The target is a thioesterase from the Terrabacteria group.

Target sequence: MTRTEPSEFVAATDFVVDELNAVSLRGHVQLGTNHHTPWGVVHGGLFTTIVESAASIGASFAVNEYGQFAVGVHNATDFLRPGSSGLALVEATALHQGRTQQLWEVIITDDASSKVLARGQLRLLLNPRI

Starting nanobody, numbered sequentially along its chain: QVQLVESGGGSVQAGGSLRLSCAASGTTLRSRALGWFRQAPGKEREGVAALIAVLGSTYYADSVKGRFTVSLDNAKNTVYLQMNSLKPEDTALYYCAADKIRINPDYLPVEYAYWGQGTQVTVSA

Co-folded model of the target and the binder:
């Protein structure tokens, strides 16, 4: 399973993975004006996309050595506070890792204030890679 | 401490093939963004290929698409660059590099945190 180019949509998040293992992922994003709605706050869709990406990367890392990858099938993300600028920390944690599905929680926190900006869960199916 | 060591360079006639290897210690390559770069004398270093194994993503410079293939052997913690149909303009010092995974489509021009020493590839006409 090999893709030649990542999508422009996912790339626009500017999400960076700092640490990754089979049960957790830590990362960050530097929020800026390129993430904003016309009203000067971060679009909620950025957080939803980061939840999807962080959980998908974590789940896929956990199963890649078994010839599998993970595909999200349900994303539930709550937008708890508006973001605007600055460093946001992303923490993803596996809640359930079964033979055919996984569930991951992702929490996005403003570094400066320590307040949670968004919290999401992604349920994923595990698929063979070929 | 992360170390990257390239090997497999050498001289080959145009149309030939070489496989470069980059073995890593101090990090697990499948958790990283991986790149191959090259620098010809008197030119700037340019990106050749990139791989993010966990995403299943590969990226190639237009000049090498269809001829070069990047791959990863998880068990050996080694990334490869298979170079086929080599041309004299592929002559360069080739480096492997590794960095954090960035969700950004433009991996080839991205500066990487860790670099190997390079391995020379020379393609004669």
């Amino acid at each position: 399973m090999t893709r030649t180019e990542p999508s422009e949509f996912v790339a626009a998040t500017d999400f960076v993975v700092d640490e990754l293992n089979a049960v957790s992922l830590r990362g960050h994003v530097q929020l800026g004006t390129n993430h904003h709605t016309p009203w000067g706050v971060v679009h909620g869709g950025l957080f939803t996309t980061i939840v999807e990406s962080a959980a998908s990367i974590g789940a896929s890392f956990a199963v890649n050595e078994y010839g599998q990858f993970a595909v999200g099938v349900h994303n539930a993300t709550d937008f708890l506070r508006p973001g605007s600028s600055g460093l946001a920390l992303v923490e993803a944690t596996a809640l359930h890792q079964g033979r055919t599905q996984q569930l991951w929680e992702v929490i996005i926190t403003d570094d400066a204030s320590s307040k949670v900006l968004a919290r999401g869960q992604l349920r994923l199916l595990l698929n063979p890679r070929i | 401490q992360v170390q990257l060591v390239e090997s497999g360079g050498g001289s080959v006639q145009a149309g030939g093939s070489l496989r470069l290897s980059c073995a890593a210690s101090g990090t697990t390559l499948r958790s990283r963004a991986l790149g191959w770069f090259r620098q010809a004398p008197g030119k700037e270093r340019e990106g050749v290929a990139a791989l993010i194994a966990v995403l299943g993503s590969t990226y190639y410079a237009d000049s090498v698409k269809g001829r070069f293939t990047v791959s990863l052997d998880n068990a050996k913690n080694t990334v490869y660059l298979q170079m086929n149909s080599l041309k004299p303009e592929d002559t360069a010092l080739y480096y492997c590099a590794a960095d954090k995974i960035r969700i950004n489509p433009d991996y080839l021009p991205v500066e990487y945190a860790y670099w190997g020493q390079g391995t020379q590839v020379t393609v004669s006409a």

All structures and binding changes described here are computational predictions, not measurements.

The first trial makes the mutation K100M in the binder's CDR3, where the lysine lies against target strand residues V16 and D18 and forms a salt bridge with D18. Our model suggests that K100M severely hinders recognition of the target, so the starting design remains the baseline. No reliable bound structure emerges. Methionine keeps much of lysine's length but lacks its charge, which points to the lost salt bridge as the likely cause.

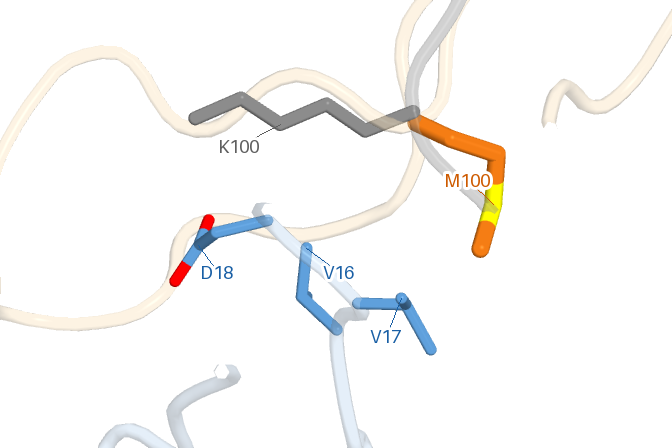
K100M beside target V16, V17 and D18, with the old side chain in gray, the new one in orange and target residues in blue. Here and below, any dashes link polar atoms that lie close in one sampled model; the text goes by what most predictions agree on, which may be fewer bonds.

Next comes S31A/Y59L. The serine, in CDR1, touches F61 on a target helix, while the tyrosine, in CDR2, meets target E5. Introducing the pair is predicted to decrease affinity, and it is discarded. The variant's placement is uncertain. Each mutation removes a hydroxyl, and Y59L also removes an aromatic ring, but their effects cannot be separated.

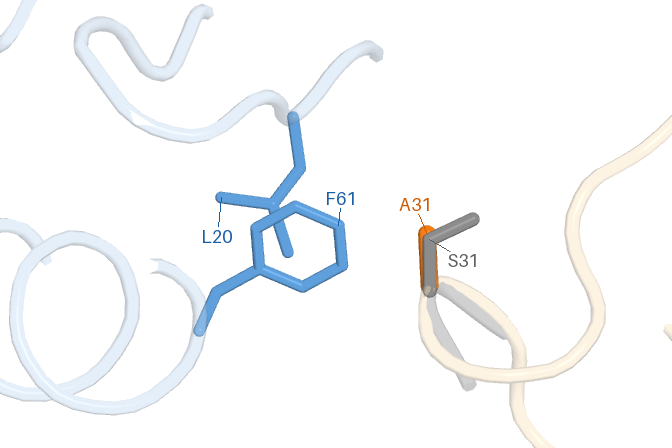
S31A with target L20 and F61.

V54W enlarges a CDR2 valine that rests on the target's helical residues I57, S60 and F61. In predicted binding, this variant is greatly impaired, and valine stays. The model cannot place it with confidence; plausibly, a patch that accommodates a compact aliphatic group has no room for an indole.

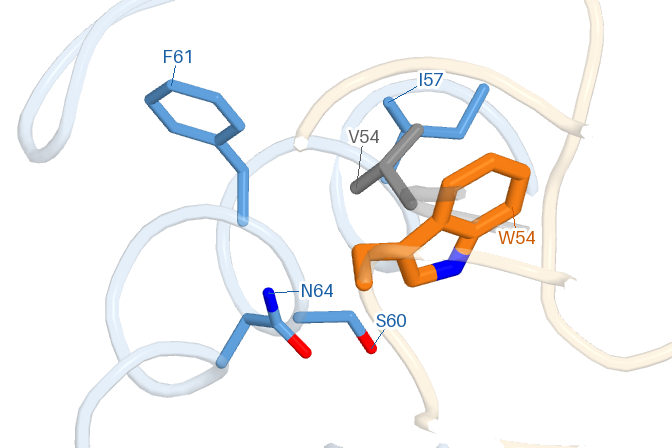
V54W with target I57, S60, F61 and N64.

Y59F/I103L combines two conservative mutations. Binder Y59 contacts target E5, while I103 in CDR3 lies against target V10 and F15 and shares a backbone hydrogen bond with F15. The model suggests that the pair enhances recognition, and it becomes the baseline. F59 now spans target T4, E5 and P6, and L103 keeps the isoleucine's contacts while also reaching target I57. Broader nonpolar packing at either site could explain the gain.

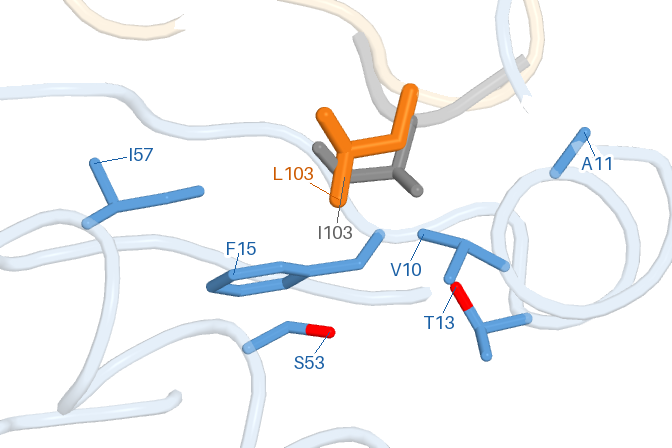
I103L among target residues including V10, F15 and I57.

In R32G/T58A/F59L, the CDR1 arginine has no persistent target partner, the CDR2 threonine only grazes target T2, R3 and T4, and the phenylalanine covers target T4 through P6. Introducing all three sharply decreases predicted affinity, and none is kept. No dependable complex is available to show why. Loss of the aromatic ring and a more flexible CDR1 are both possible contributors.

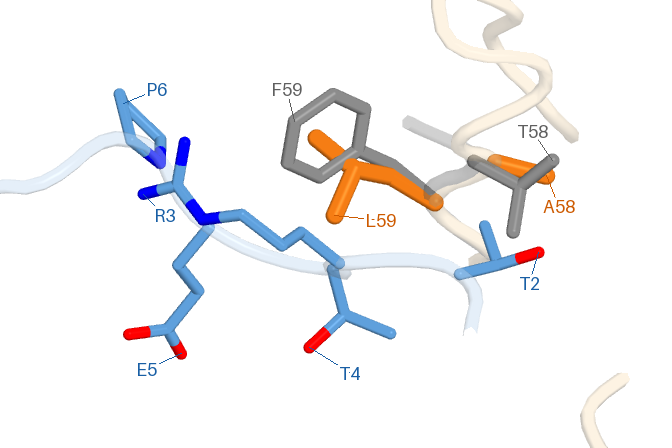
F59L and T58A along target residues T2 through P6.

N104D alters a CDR3 asparagine that touches target D14 and hydrogen-bonds to it. Modelled binding is badly impaired, with no convincing bound arrangement, and the baseline stands. Aspartate has nearly the same shape as asparagine, so the likely problem is chemical: it replaces a hydrogen-bond donor with a negative charge next to the target's carboxylate.

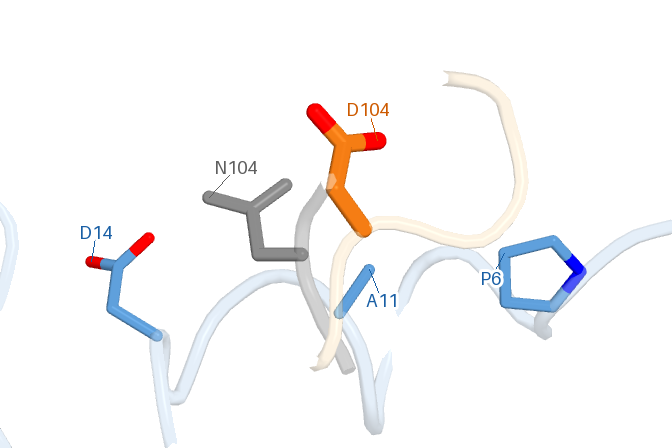
N104D with target P6, A11 and D14.

V54W/F59P changes two CDR2 contacts, the valine on target I57, S60 and F61 and the phenylalanine on target T4, E5 and P6. Our model suggests that this combination strongly hinders recognition, and it is set aside. Its bound geometry is unresolved. Because V54W was already damaging alone, the trial says little about proline, although that mutation removes an aromatic surface and constrains the backbone.

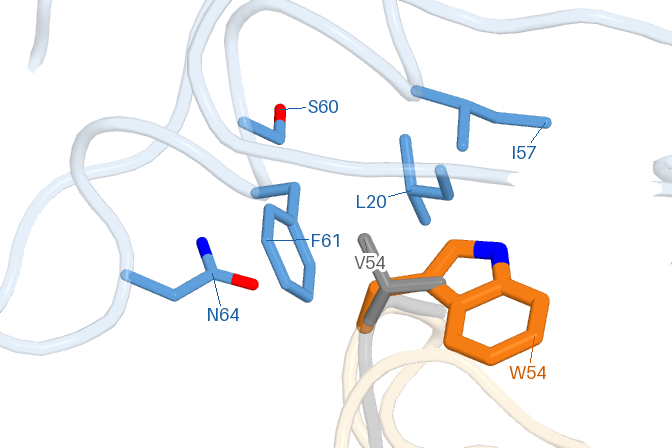
V54W with target L20, I57, S60, F61 and N64.

P105R replaces a CDR3 proline that sits against P6 in the target's N-terminal loop. Introducing the arginine increases predicted affinity, and it joins the baseline. R105 contacts target E8 and forms a salt bridge with it. The long, cationic side chain probably helps by reaching an acidic group with which proline cannot pair.

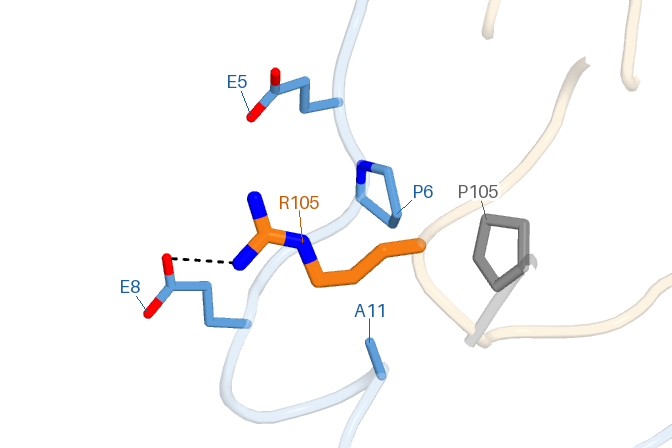
P105R with target E5, P6, E8 and A11.

S31I puts a branched hydrocarbon in place of the CDR1 serine, which in this baseline touches target L20 and F61. The variant's computed binding is far poorer, and serine is retained. Although these neighbors are hydrophobic, the space beside them may be too tight for isoleucine, an inference with no trustworthy structure to confirm it.

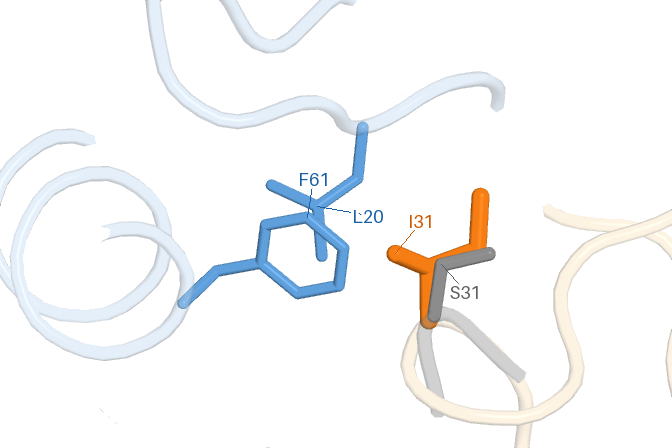
S31I with target L20 and F61.

S31F offers the same target residues, L20 and F61, an aromatic ring instead of the serine. The model suggests that this also greatly hinders recognition, leaving the baseline as it was. Again it finds no secure placement. The results for two differently shaped hydrophobes suggest that serine's small size, its hydroxyl or both matter more here than added nonpolar surface.

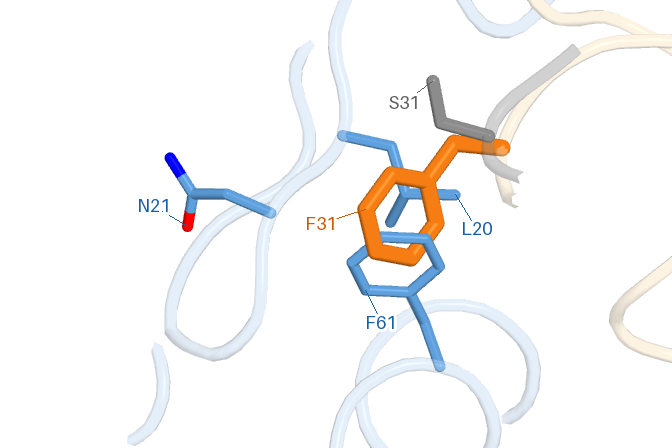
S31F with target L20, N21 and F61.

A53P changes a CDR2 alanine that makes only glancing contact with target N64 and R129. Introducing proline raises the expected affinity, and the mutation is carried forward. The backbone of P53 now forms a hydrogen bond with target R129. Proline restricts backbone rotation, so it may hold the loop with a carbonyl well placed to accept that bond.

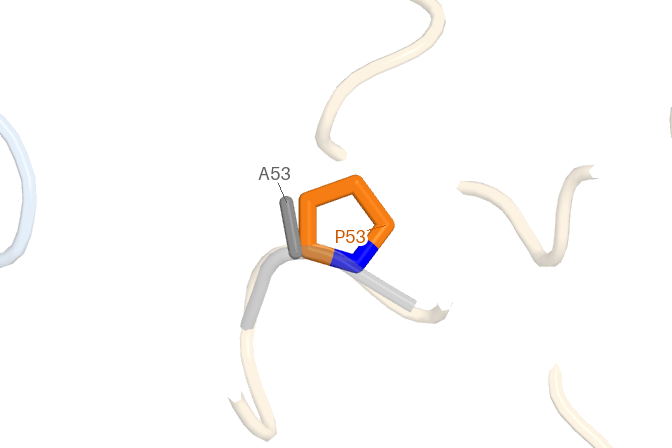
A53P in the binder, with no target residue near enough to be drawn.

S31D/P53A/S57N affects the serine against target L20 and F61, the proline bonded to target R129, and a CDR2 serine that brushes target R3 and T4. Predicted binding is heavily impaired, no clear complex results, and all three are dropped. Reverting P53 presumably gives up its benefit, and aspartate beside nonpolar residues may be costly to desolvate, but the individual shares are unknown.

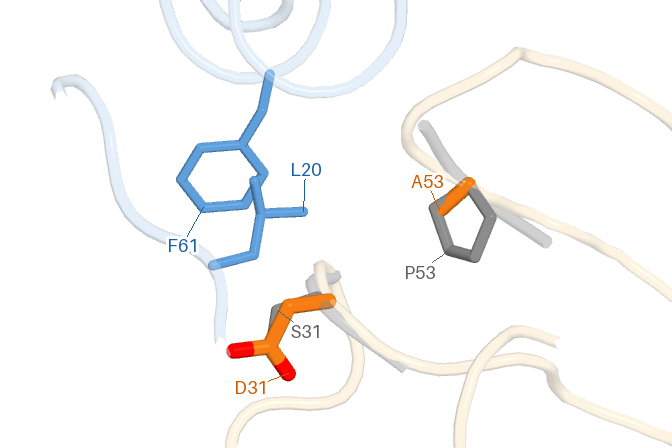
S31D and P53A, shown with target L20 and F61.

D106Q neutralizes a CDR3 aspartate that has no lasting contact with the target. Our model suggests that it has essentially no effect on recognition, so the baseline keeps aspartate. The glutamine merely skims target E5, consistent with a peripheral position where either side chain contributes little.

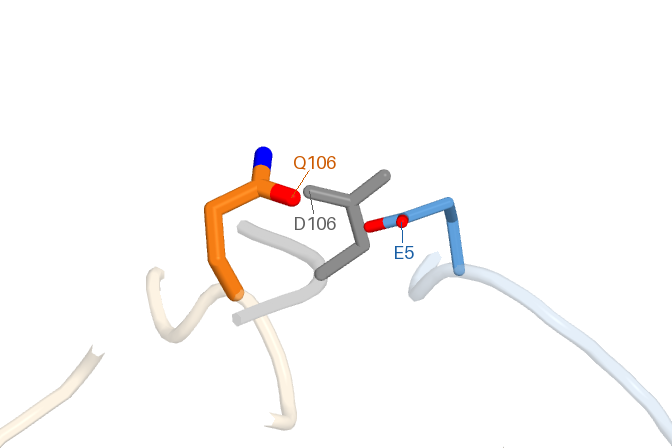
D106Q with target E5.

N104T/L108N/A113E lies wholly within CDR3. In this baseline N104 only lightly touches target P6, A11 and D14, and neither L108 nor A113 engages the target consistently. In predicted binding the variant is improved, and it becomes the baseline. The binder shifts on the target: T104 settles against target D14, and new backbone-to-backbone hydrogen bonds join binder L103 to target D14 and binder R105 to target A11. Meanwhile, F59 loses its contact with target E5.

The added backbone pairing is a plausible source of the gain, and threonine, unlike the aspartate tried earlier, can approach D14 without charge repulsion. N108 and E113 still have no regular target partners, but they could influence the loop's shape, so no single mutation can be credited.

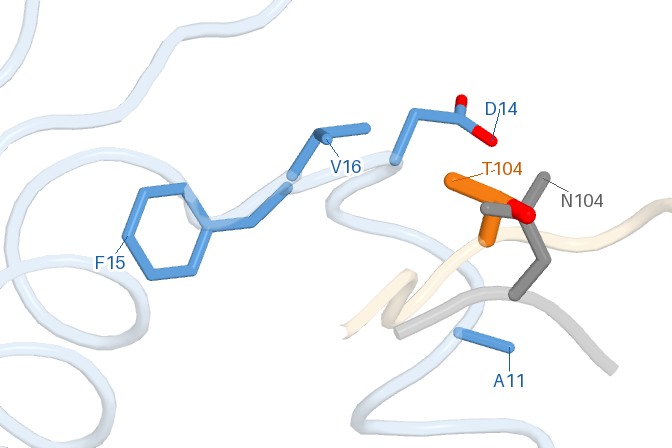
N104T with target A11, D14, F15 and V16.

S31Y/S57N/L103T touches all three CDRs. S31 meets target L20 and F61, and S57 now rests on target T4. L103 nestles against target P6, V10 and F15 while its backbone pairs with D14 and F15. Introducing these mutations greatly decreases computed affinity, and they are rejected. The model offers no firm structure. Tyrosine may crowd position 31, as phenylalanine seems to, and threonine may cover the nonpolar patch less well than leucine, but neither effect is isolated.

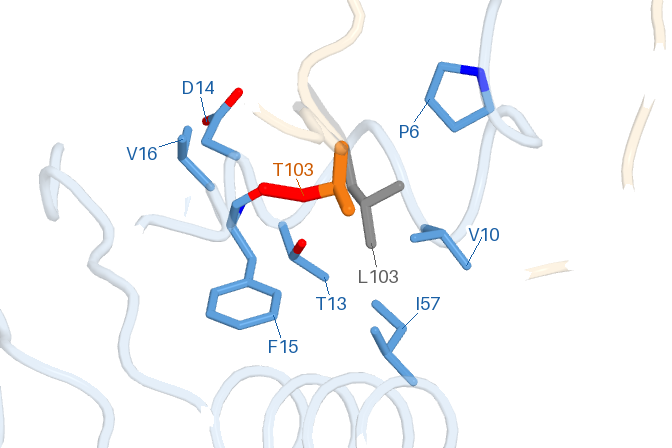
L103T among target residues including P6, V10, D14 and F15.

The best design overall carries A53P/Y59F/I103L/N104T/P105R/L108N/A113E and is predicted to bind far better than the starting nanobody.

Final sequence: QVQLVESGGGSVQAGGSLRLSCAASGTTLRSRALGWFRQAPGKEREGVAALIPVLGSTFYADSVKGRFTVSLDNAKNTVYLQMNSLKPEDTALYYCAADKIRLTRDYNPVEYEYWGQGTQVTVSA

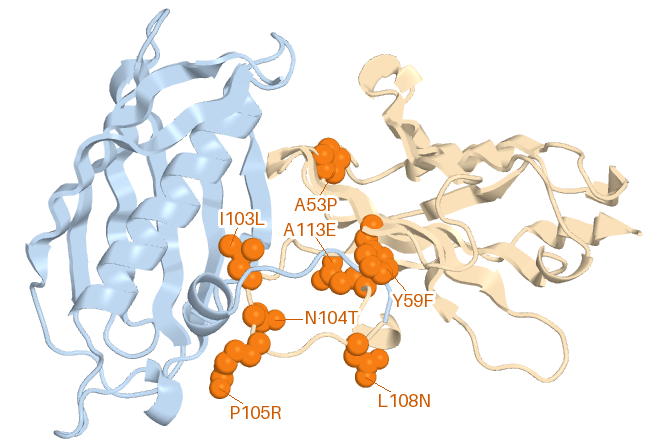
The final complex, with the target in pale blue, the binder in pale orange and side chains that differ from the start as orange spheres.

The predictions favor a binder whose CDR3 runs alongside the target's backbone, with I101 hydrogen-bonded to target V17, L103 to D14 and F15, and R105 to A11. Along this stretch they favor a positive charge at binder position 100 for target D18, an aliphatic side chain at 103 for target V10 and F15, and a neutral polar residue at 104. Arginine suits position 105, where it pairs with a target carboxylate, E8 at first and D14 in the final design.

On the target's helical patch, the preferred binder residues are compact: serine at 31 and valine at 54, with R30 also contacting target F61. Proline at 53 supports backbone bonding to target R129, and an aromatic residue at 59 appears to suit the target's N-terminal loop, although that position was never changed alone. The predictions argue against bulky side chains at 31 or 54, loss of the charge at 100, and a negative charge at 104.